# Fitting an antibody to a PIN domain-containing protein

This site on a PIN domain-containing protein from the Terrabacteria group poses a mixed chemical problem. Its helices carry acidic side chains, a lysine and a histidine, while nearby loops and strands offer backbone groups and nonpolar patches. An antibody must cover the greasy parts without stranding polar groups away from water. All structures and binding effects here come from computation rather than measurement.

Target: MTVLNAIVDTDVFSCVYVLPRGSDPRTAGWTDALADRRVIISFQTRAEILGGARQKGWGAPRINRLQEILARTPTIHSDNDVVDAYVHLSAECREVGHPLHEKIHTADRWIAACAIAKGVELFSGDAIFHGVPNLNVHS

Starting antibody Fv: VH: QVQLVQSGAEVKKPGASVKVSCKAFGYTFTDYFIHWVRQAPGQGLEWVGWINPEYDAIKYAQKFQGRVTMTRDTSISTAYMELSRLRSDDTAVYYCARGKPSGYKMVLDVWGQGTMVTVSS VL: DIQMTQSPSSVSASVGDRVTIACRASQDIRKYLNWYQQRPGKAPQLLIYAASTLQSGVPSRFSGSGSGTDFTLTINSLQPEDFATYYCQQSFSTTYTFGGGTKLEIK

Folding the sequences together gives this model.
Amino acid sequence: MTVLNAIVDTDVFSCVYVLPRGSDPRTAGWTDALADRRVIISFQTRAEILGGARQKGWGAPRINRLQEILARTPTIHSDNDVVDAYVHLSAECREVGHPLHEKIHTADRWIAACAIAKGVELFSGDAIFHGVPNLNVHS
Amino acid sequence: QVQLVQSGAEVKKPGASVKVSCKAFGYTFTDYFIHWVRQAPGQGLEWVGWINPEYDAIKYAQKFQGRVTMTRDTSISTAYMELSRLRSDDTAVYYCARGKPSGYKMVLDVWGQGTMVTVSS
Amino acid sequence: DIQMTQSPSSVSASVGDRVTIACRASQDIRKYLNWYQQRPGKAPQLLIYAASTLQSGVPSRFSGSGSGTDFTLTINSLQPEDFATYYCQQSFSTTYTFGGGTKLEIK
Repeated sequence: MTVLNAIVDTDVFSCVYVLPRGSDPRTAGWTDALADRRVIISFQTRAEILGGARQKGWGAPRINRLQEILARTPTIHSDNDVVDAYVHLSAECREVGHPLHEKIHTADRWIAACAIAKGVELFSGDAIFHGVPNLNVHS
Repeated sequence: QVQLVQSGAEVKKPGASVKVSCKAFGYTFTDYFIHWVRQAPGQGLEWVGWINPEYDAIKYAQKFQGRVTMTRDTSISTAYMELSRLRSDDTAVYYCARGKPSGYKMVLDVWGQGTMVTVSS
Repeated sequence: DIQMTQSPSSVSASVGDRVTIACRASQDIRKYLNWYQQRPGKAPQLLIYAASTLQSGVPSRFSGSGSGTDFTLTINSLQPEDFATYYCQQSFSTTYTFGGGTKLEIK
């Protein structure tokens, strides 16, 4: 039996794997939804998580635990297929006026591009991913 | 030079399973999704599903959920489709085809020769 | 799933004729519409992608048009090798769907 992969956005990853238990009431729902999935993140999410920890001044024990979590989390990097997906997604969204083309949403656009390029279902509560062609979203 | 070569014709009884192979030549196997499309005699094309060989990611048409399994072996550049609990209306030619994951080139640009699967009592 | 409806289901025409085949999607699929040609006893072959872009090696007598929900394939000046079945297919969704096909027969 093949365990299906799932890519999660930064909020879902933080909620389930990074933040202390009880920090977010949505954690149980996401944990249940991901129970039969192999969780993957984008390079974008990896950067956001590490950046947030640095900005909040996490101490060494907390950073070490974060690094352990990230070390066992598969990451989609910006290979040629991801870059091509990002370029196409940017142009398509601009043409039709979808908000995902806007500069403020660049992080979400990279996350979507990773999901599209690899055919992996994206777990996110953000409505910005609605109506994006070739993107399979679990809300 | 780019081609997909499928396994030979199969004759099966109702209730059995069939596993069709699709071997890729002339390109990097993990760069393309492999789609499976079937065609019953005298009928149109019906999409069964796809697999991304790089991430072992899959998507099946709802009609085939629970009966189809798509796998691959990247060491021999081969994709597989297994269909279980066969019925007479599964009699069809089964094609594999490759497609890019994104952009307007998300099309089935190279097709295998087809594998006839006949289900008869 | 996005449903794709082709019309007509068959058409009879003579060499040299102009033929138009229609394809309608159940929802807006922008330009994510592809056309395939299948000659008898052969695997399908990609003809047009992105609604109107000809695949390499496809003769210029083939053209595609449309966006949104309504699409057409046009064959100008039919040749003997064009008598085949034509399928539209959407790639907007991660679950692909084909139209029912249009069989082009010699009159």

Numbering is sequential along each chain, and antibody residues are marked VH or VL. Each candidate is compared with the baseline, the best design so far.

## VH Asp31Ser

What does this CDR-H1 substitution do to binding?

Prediction: It leaves binding about unchanged. Serine removes a negative charge near target Asp81 and only grazes that residue, so the repulsion apparently costs little. The baseline stays.

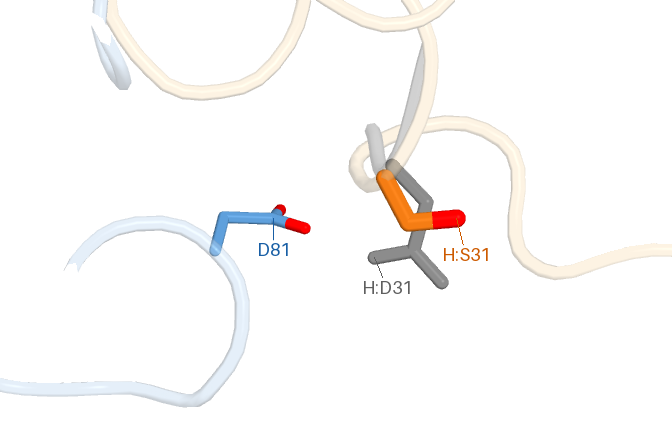
VH Asp31Ser beside target Asp81, with the old side chain gray, the new one orange and the target blue. Only one of the repeated predictions is pictured each time, with dashes for its possible hydrogen bonds; a bond that most other predictions lack is treated as absent in the text.

## VH Gly103Met and VL Phe92Val

Can this candidate out-bind the baseline?

Prediction: No, it falls far short. In the baseline, VH Gly103 in CDR-H3 brushes target His88, while VL Phe92 in CDR-L3 rests on target Pro133 and hydrogen-bonds through its backbone to Asn134. The candidate cannot be placed reliably, so contacts cannot assign blame. Neither substitution is kept.

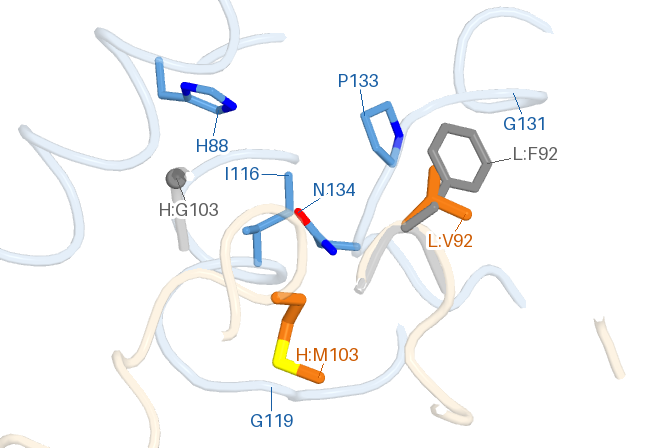
VL Phe92Val and VH Gly103Met, overlaid on the earlier pose near target His88, Pro133 and Asn134.

## VH Gly103His and VL Tyr32His

What outcome is expected from these two histidines?

Prediction: Binding is likely comparable to the baseline, which stays. VH His103 gains packing against target Asp84 and His88. In CDR-L1, VL His32 still lies against target Glu92 and Pro133, but hydrogen-bonds to Glu92 instead of His88. Contact with target Ala117 passes from VH Pro101 to VH Ser102. Gains and losses may cancel.

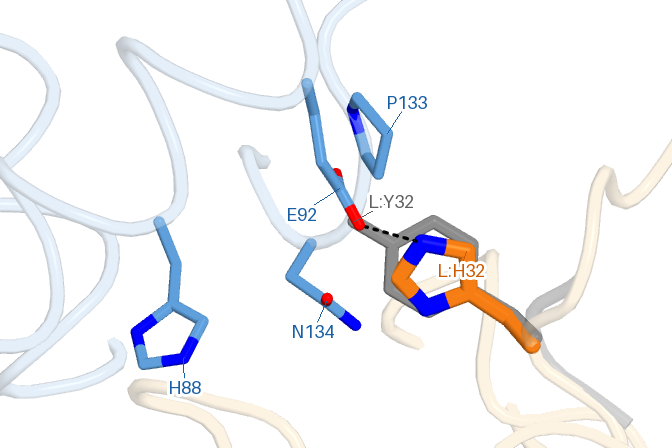
VL Tyr32His with target His88, Glu92, Pro133 and Asn134.

## VL Ser91Tyr and VL Phe92Tyr

With these CDR-L3 tyrosines, would the antibody hold on more firmly?

Prediction: Yes, more firmly, and both enter the baseline. Both positions keep their backbone hydrogen bonds to target Asn134, and VL Tyr92 still covers target Pro133. VH Glu54 stops packing against target Lys118. These contacts do not explain the gain, and neither tyrosine can be credited alone.

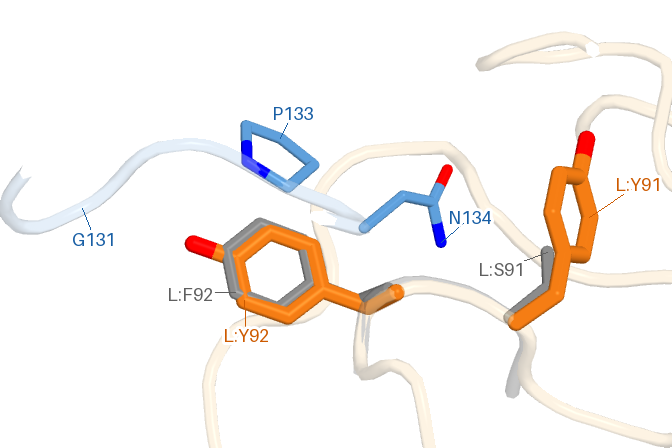
VL Ser91Tyr and Phe92Tyr with target Gly131, Pro133 and Asn134.

## VH Asp31Ser and VH Pro101Gly

Does binding drop with this pair?

Prediction: Yes, it drops, and the pair is discarded. VH position 31 grazes target Asp81 either way. In CDR-H3, glycine gives up proline's packing against target Asp81 and Ala117, and VL Tyr91 and Tyr92 lose backbone bonding to target Asn134. Since Asp31Ser alone is neutral in the starting design, glycine is the likelier cause, perhaps by loosening the loop.

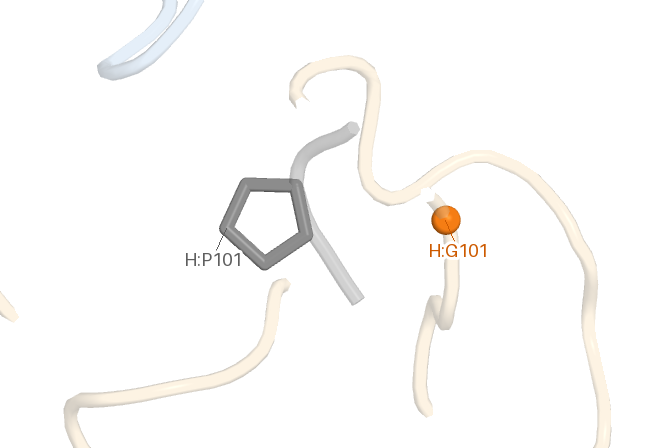
VH Pro101Gly, with the old antibody overlaid on the new pose.

## VH Phe33Glu

How does glutamate at this CDR-H1 position affect binding?

Prediction: It greatly impairs binding and is rejected. The phenylalanine ring lies against target Lys118 and Gly119, whereas the candidate has no dependable bound arrangement. Although glutamate could pair with lysine, this spot probably needs nonpolar cover and penalizes a buried charge.

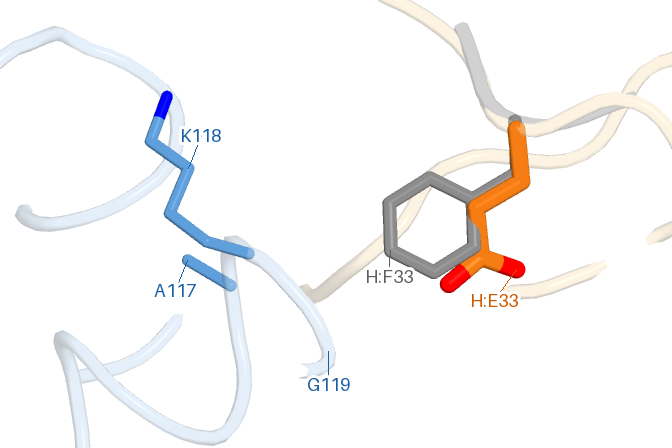
VH Phe33Glu, overlaid on the earlier pose beside target Ala117, Lys118 and Gly119.

## VH Asp31Ser on the current baseline

With the VL tyrosines present, can this substitution beat the baseline?

Prediction: No, it ties and is left out. Aspartate and serine both merely skim target Asp81. This strengthens the inference that VH Pro101Gly causes the earlier pair's loss.

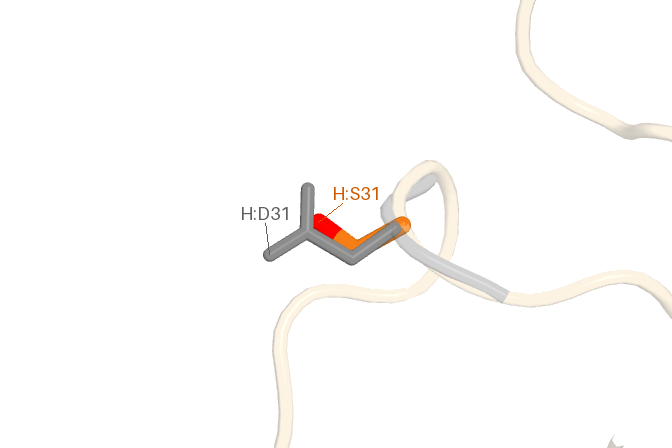
Close-up of VH Asp31Ser.

## VH Met106Asn

What should be expected from this CDR-H3 substitution?

Prediction: Binding is likely improved, and asparagine joins the baseline. Neither residue touches the target consistently here, so contacts do not explain the gain. An indirect effect on loop shape is possible.

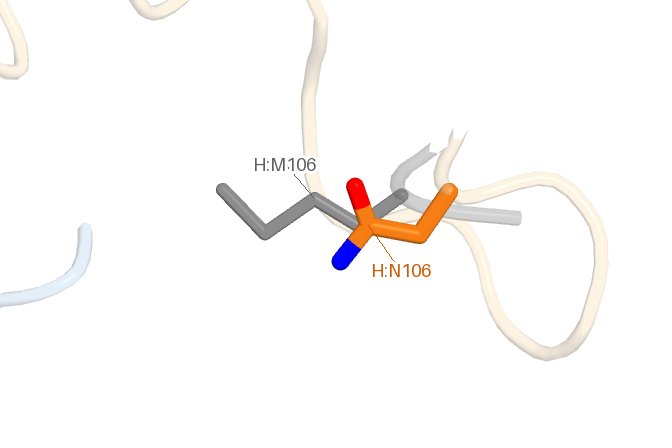
Close-up of VH Met106Asn.

## VH Ala57Ser and VL Tyr92Phe

Would this pair give a firmer hold?

Prediction: No, a weaker one, so the baseline stands. In CDR-H2, VH Ser57 trades alanine's packing against target Val120 for hydrogen bonds to the backbone of Lys118 and Gly119. VL Phe92 keeps tyrosine's contacts with target Pro133 and Asn134. The new bonds may not repay the cost of shedding water, or the missing tyrosine hydroxyl may matter.

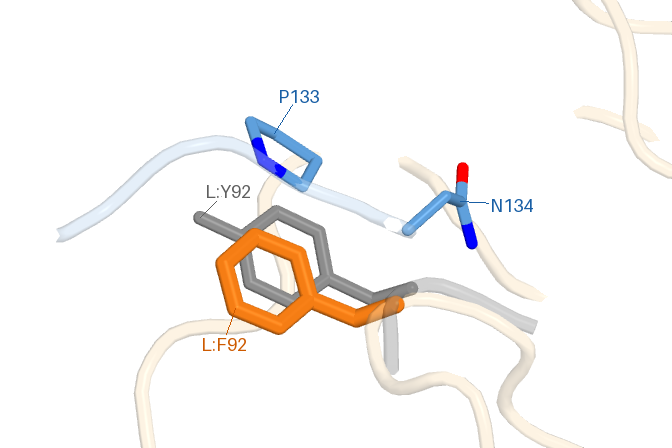
VL Tyr92Phe with target Pro133 and Asn134.

## VH Tyr104Arg and VL Tyr92Phe

Does this candidate lose binding strength?

Prediction: Yes, it does, and it is set aside. In CDR-H3, VH Arg104 still leans on target His88 but loses tyrosine's hydrogen bond to Glu92, forming no salt bridge despite its opposite charge. VL Phe92 again preserves its contacts, yet it appears in both this candidate and the previous one, so arginine cannot be blamed alone.

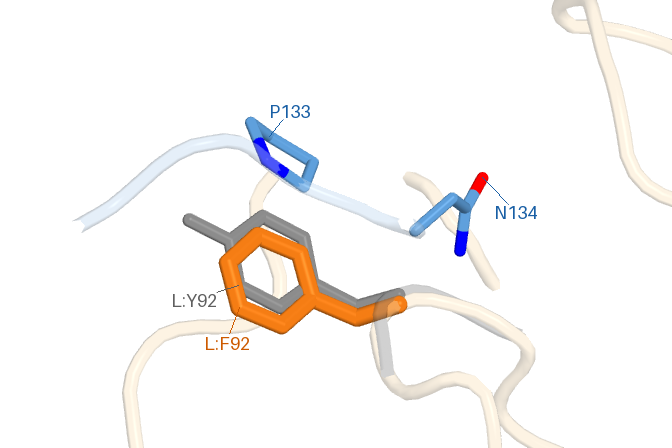
VL Tyr92Phe beside target Pro133 and Asn134.

## VH Tyr55Trp and VH Pro101Met

What do these larger side chains do to binding?

Prediction: They enhance it, and both are carried forward. In CDR-H2, VH Trp55 keeps the backbone hydrogen bond to target Asn5 and the packing against Ile40, Ile76 and Lys118, leaving Val120 but reaching Pro74 and Thr75. VH Met101, like proline in the baseline, only brushes target Ile116 and Ala117.

Elsewhere, VH Phe33 gains contact with target Ala117, and VH Ser102 meets target Asp84 and bonds to the Asp81 backbone. VH Ala57 leaves target Val120, and VH Tyr104 loses its bond to target Glu92. The broader ring plausibly suits this largely nonpolar patch, but its contribution is not isolated.

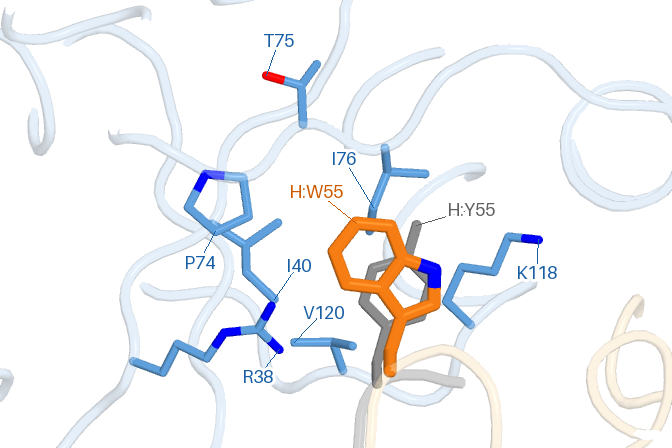
VH Tyr55Trp among target Ile40, Pro74, Thr75, Ile76, Lys118 and Val120.

## VH Asp56Val and VL Arg30Lys

Can this pair bind better than the baseline?

Prediction: No, it roughly ties and is not adopted. In CDR-H2, VH Val56 exchanges a backbone hydrogen bond to target Asn5 for packing against Thr2. In CDR-L1, VL Lys30 loses arginine's salt bridges to target Glu92 and Glu95 and scarcely reaches Val96. VH Glu54 also loses its bridge to target Lys118, but escapes repulsion from Asp79. That relief, with new VH Ala57 packing against target Gly119 and Val120, may compensate.

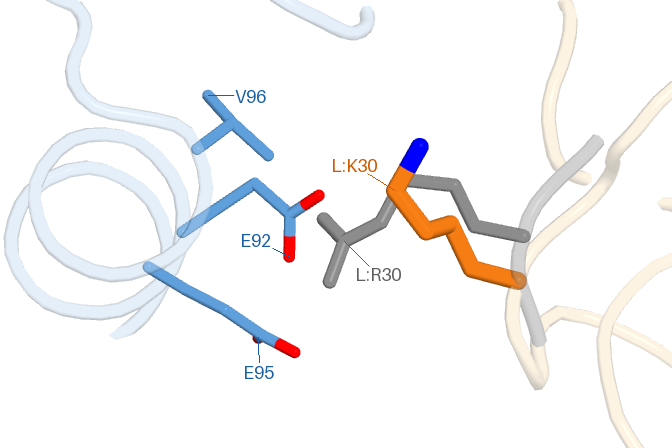
VL Arg30Lys with target Glu92, Glu95 and Val96.

## VH Gly103Leu and VH Tyr104Ser

How is this CDR-H3 candidate expected to fare?

Prediction: Binding is likely impaired, so the baseline remains. Leucine presses against target His88 and Asn134, which glycine only grazes, and serine retains tyrosine's contact with His88. However, VH Ser102 loses its hold on target Asp81, Asp84 and Ala85, suggesting that the pair shifts the loop unfavorably.

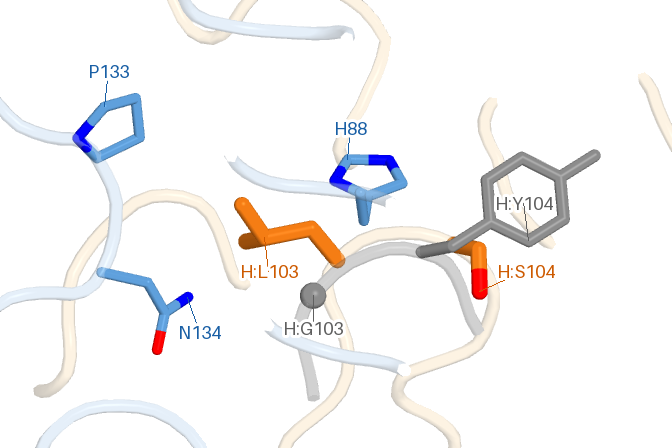
VH Gly103Leu and Tyr104Ser with target His88, Pro133 and Asn134.

## VH Trp50His and VH Asn52Trp

Would these CDR-H2 substitutions tighten the antibody's hold?

Prediction: No, they loosen it greatly, and neither is kept. In the baseline, VH Trp50 covers target Gly119 and VH Asn52 hydrogen-bonds to the backbone of target Lys118. No trustworthy placement emerges for the candidate. Lost cover, lost bonding or crowding could each contribute.

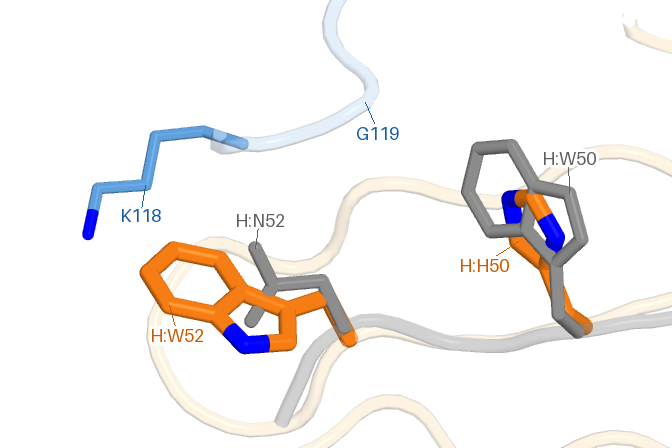
VH Trp50His and Asn52Trp with target Lys118 and Gly119.

## What this target wants

The best design carries VH Tyr55Trp, Pro101Met and Met106Asn with VL Ser91Tyr and Phe92Tyr. It is predicted to bind far better than the start, through a confidently modelled interface.

Final antibody: VH: QVQLVQSGAEVKKPGASVKVSCKAFGYTFTDYFIHWVRQAPGQGLEWVGWINPEWDAIKYAQKFQGRVTMTRDTSISTAYMELSRLRSDDTAVYYCARGKMSGYKNVLDVWGQGTMVTVSS VL: DIQMTQSPSSVSASVGDRVTIACRASQDIRKYLNWYQQRPGKAPQLLIYAASTLQSGVPSRFSGSGSGTDFTLTINSLQPEDFATYYCQQYYSTTYTFGGGTKLEIK

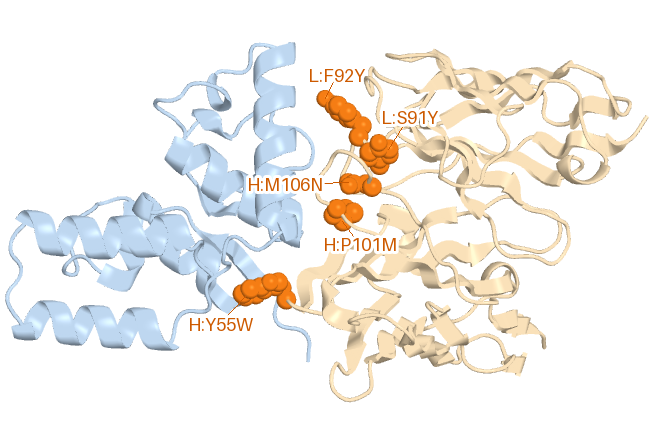
The whole complex, with the target pale blue, the antibody pale orange and substituted side chains as orange spheres.

The predictions favor aromatic cover around target Lys118 and Gly119 from VH Phe33 and Trp50, with a small hydrogen-bonding residue at VH 52. They also favor a broad ring at VH 55 against target Ile40 and Ile76, tested together with VH Met101, and asparagine at VH 106. Tyrosines at VL 91 and 92 are preferred as a pair, holding target Asn134 through their backbones.

Along the acidic helical surface, VH Lys100 pairs with target Asp81 beside the small, polar VH Ser102, while VH Tyr104 and VL Tyr32 meet target His88. VL Arg30 supplies salt bridges that appear replaceable, and VH 31 accepts aspartate or serine.

The predictions argue against glutamate at VH 33, glycine at VH 101, and the paired replacements tried at VH 50 and 52 and at VH 103 and 104. An added contact or hydrogen bond is not enough by itself to improve predicted binding.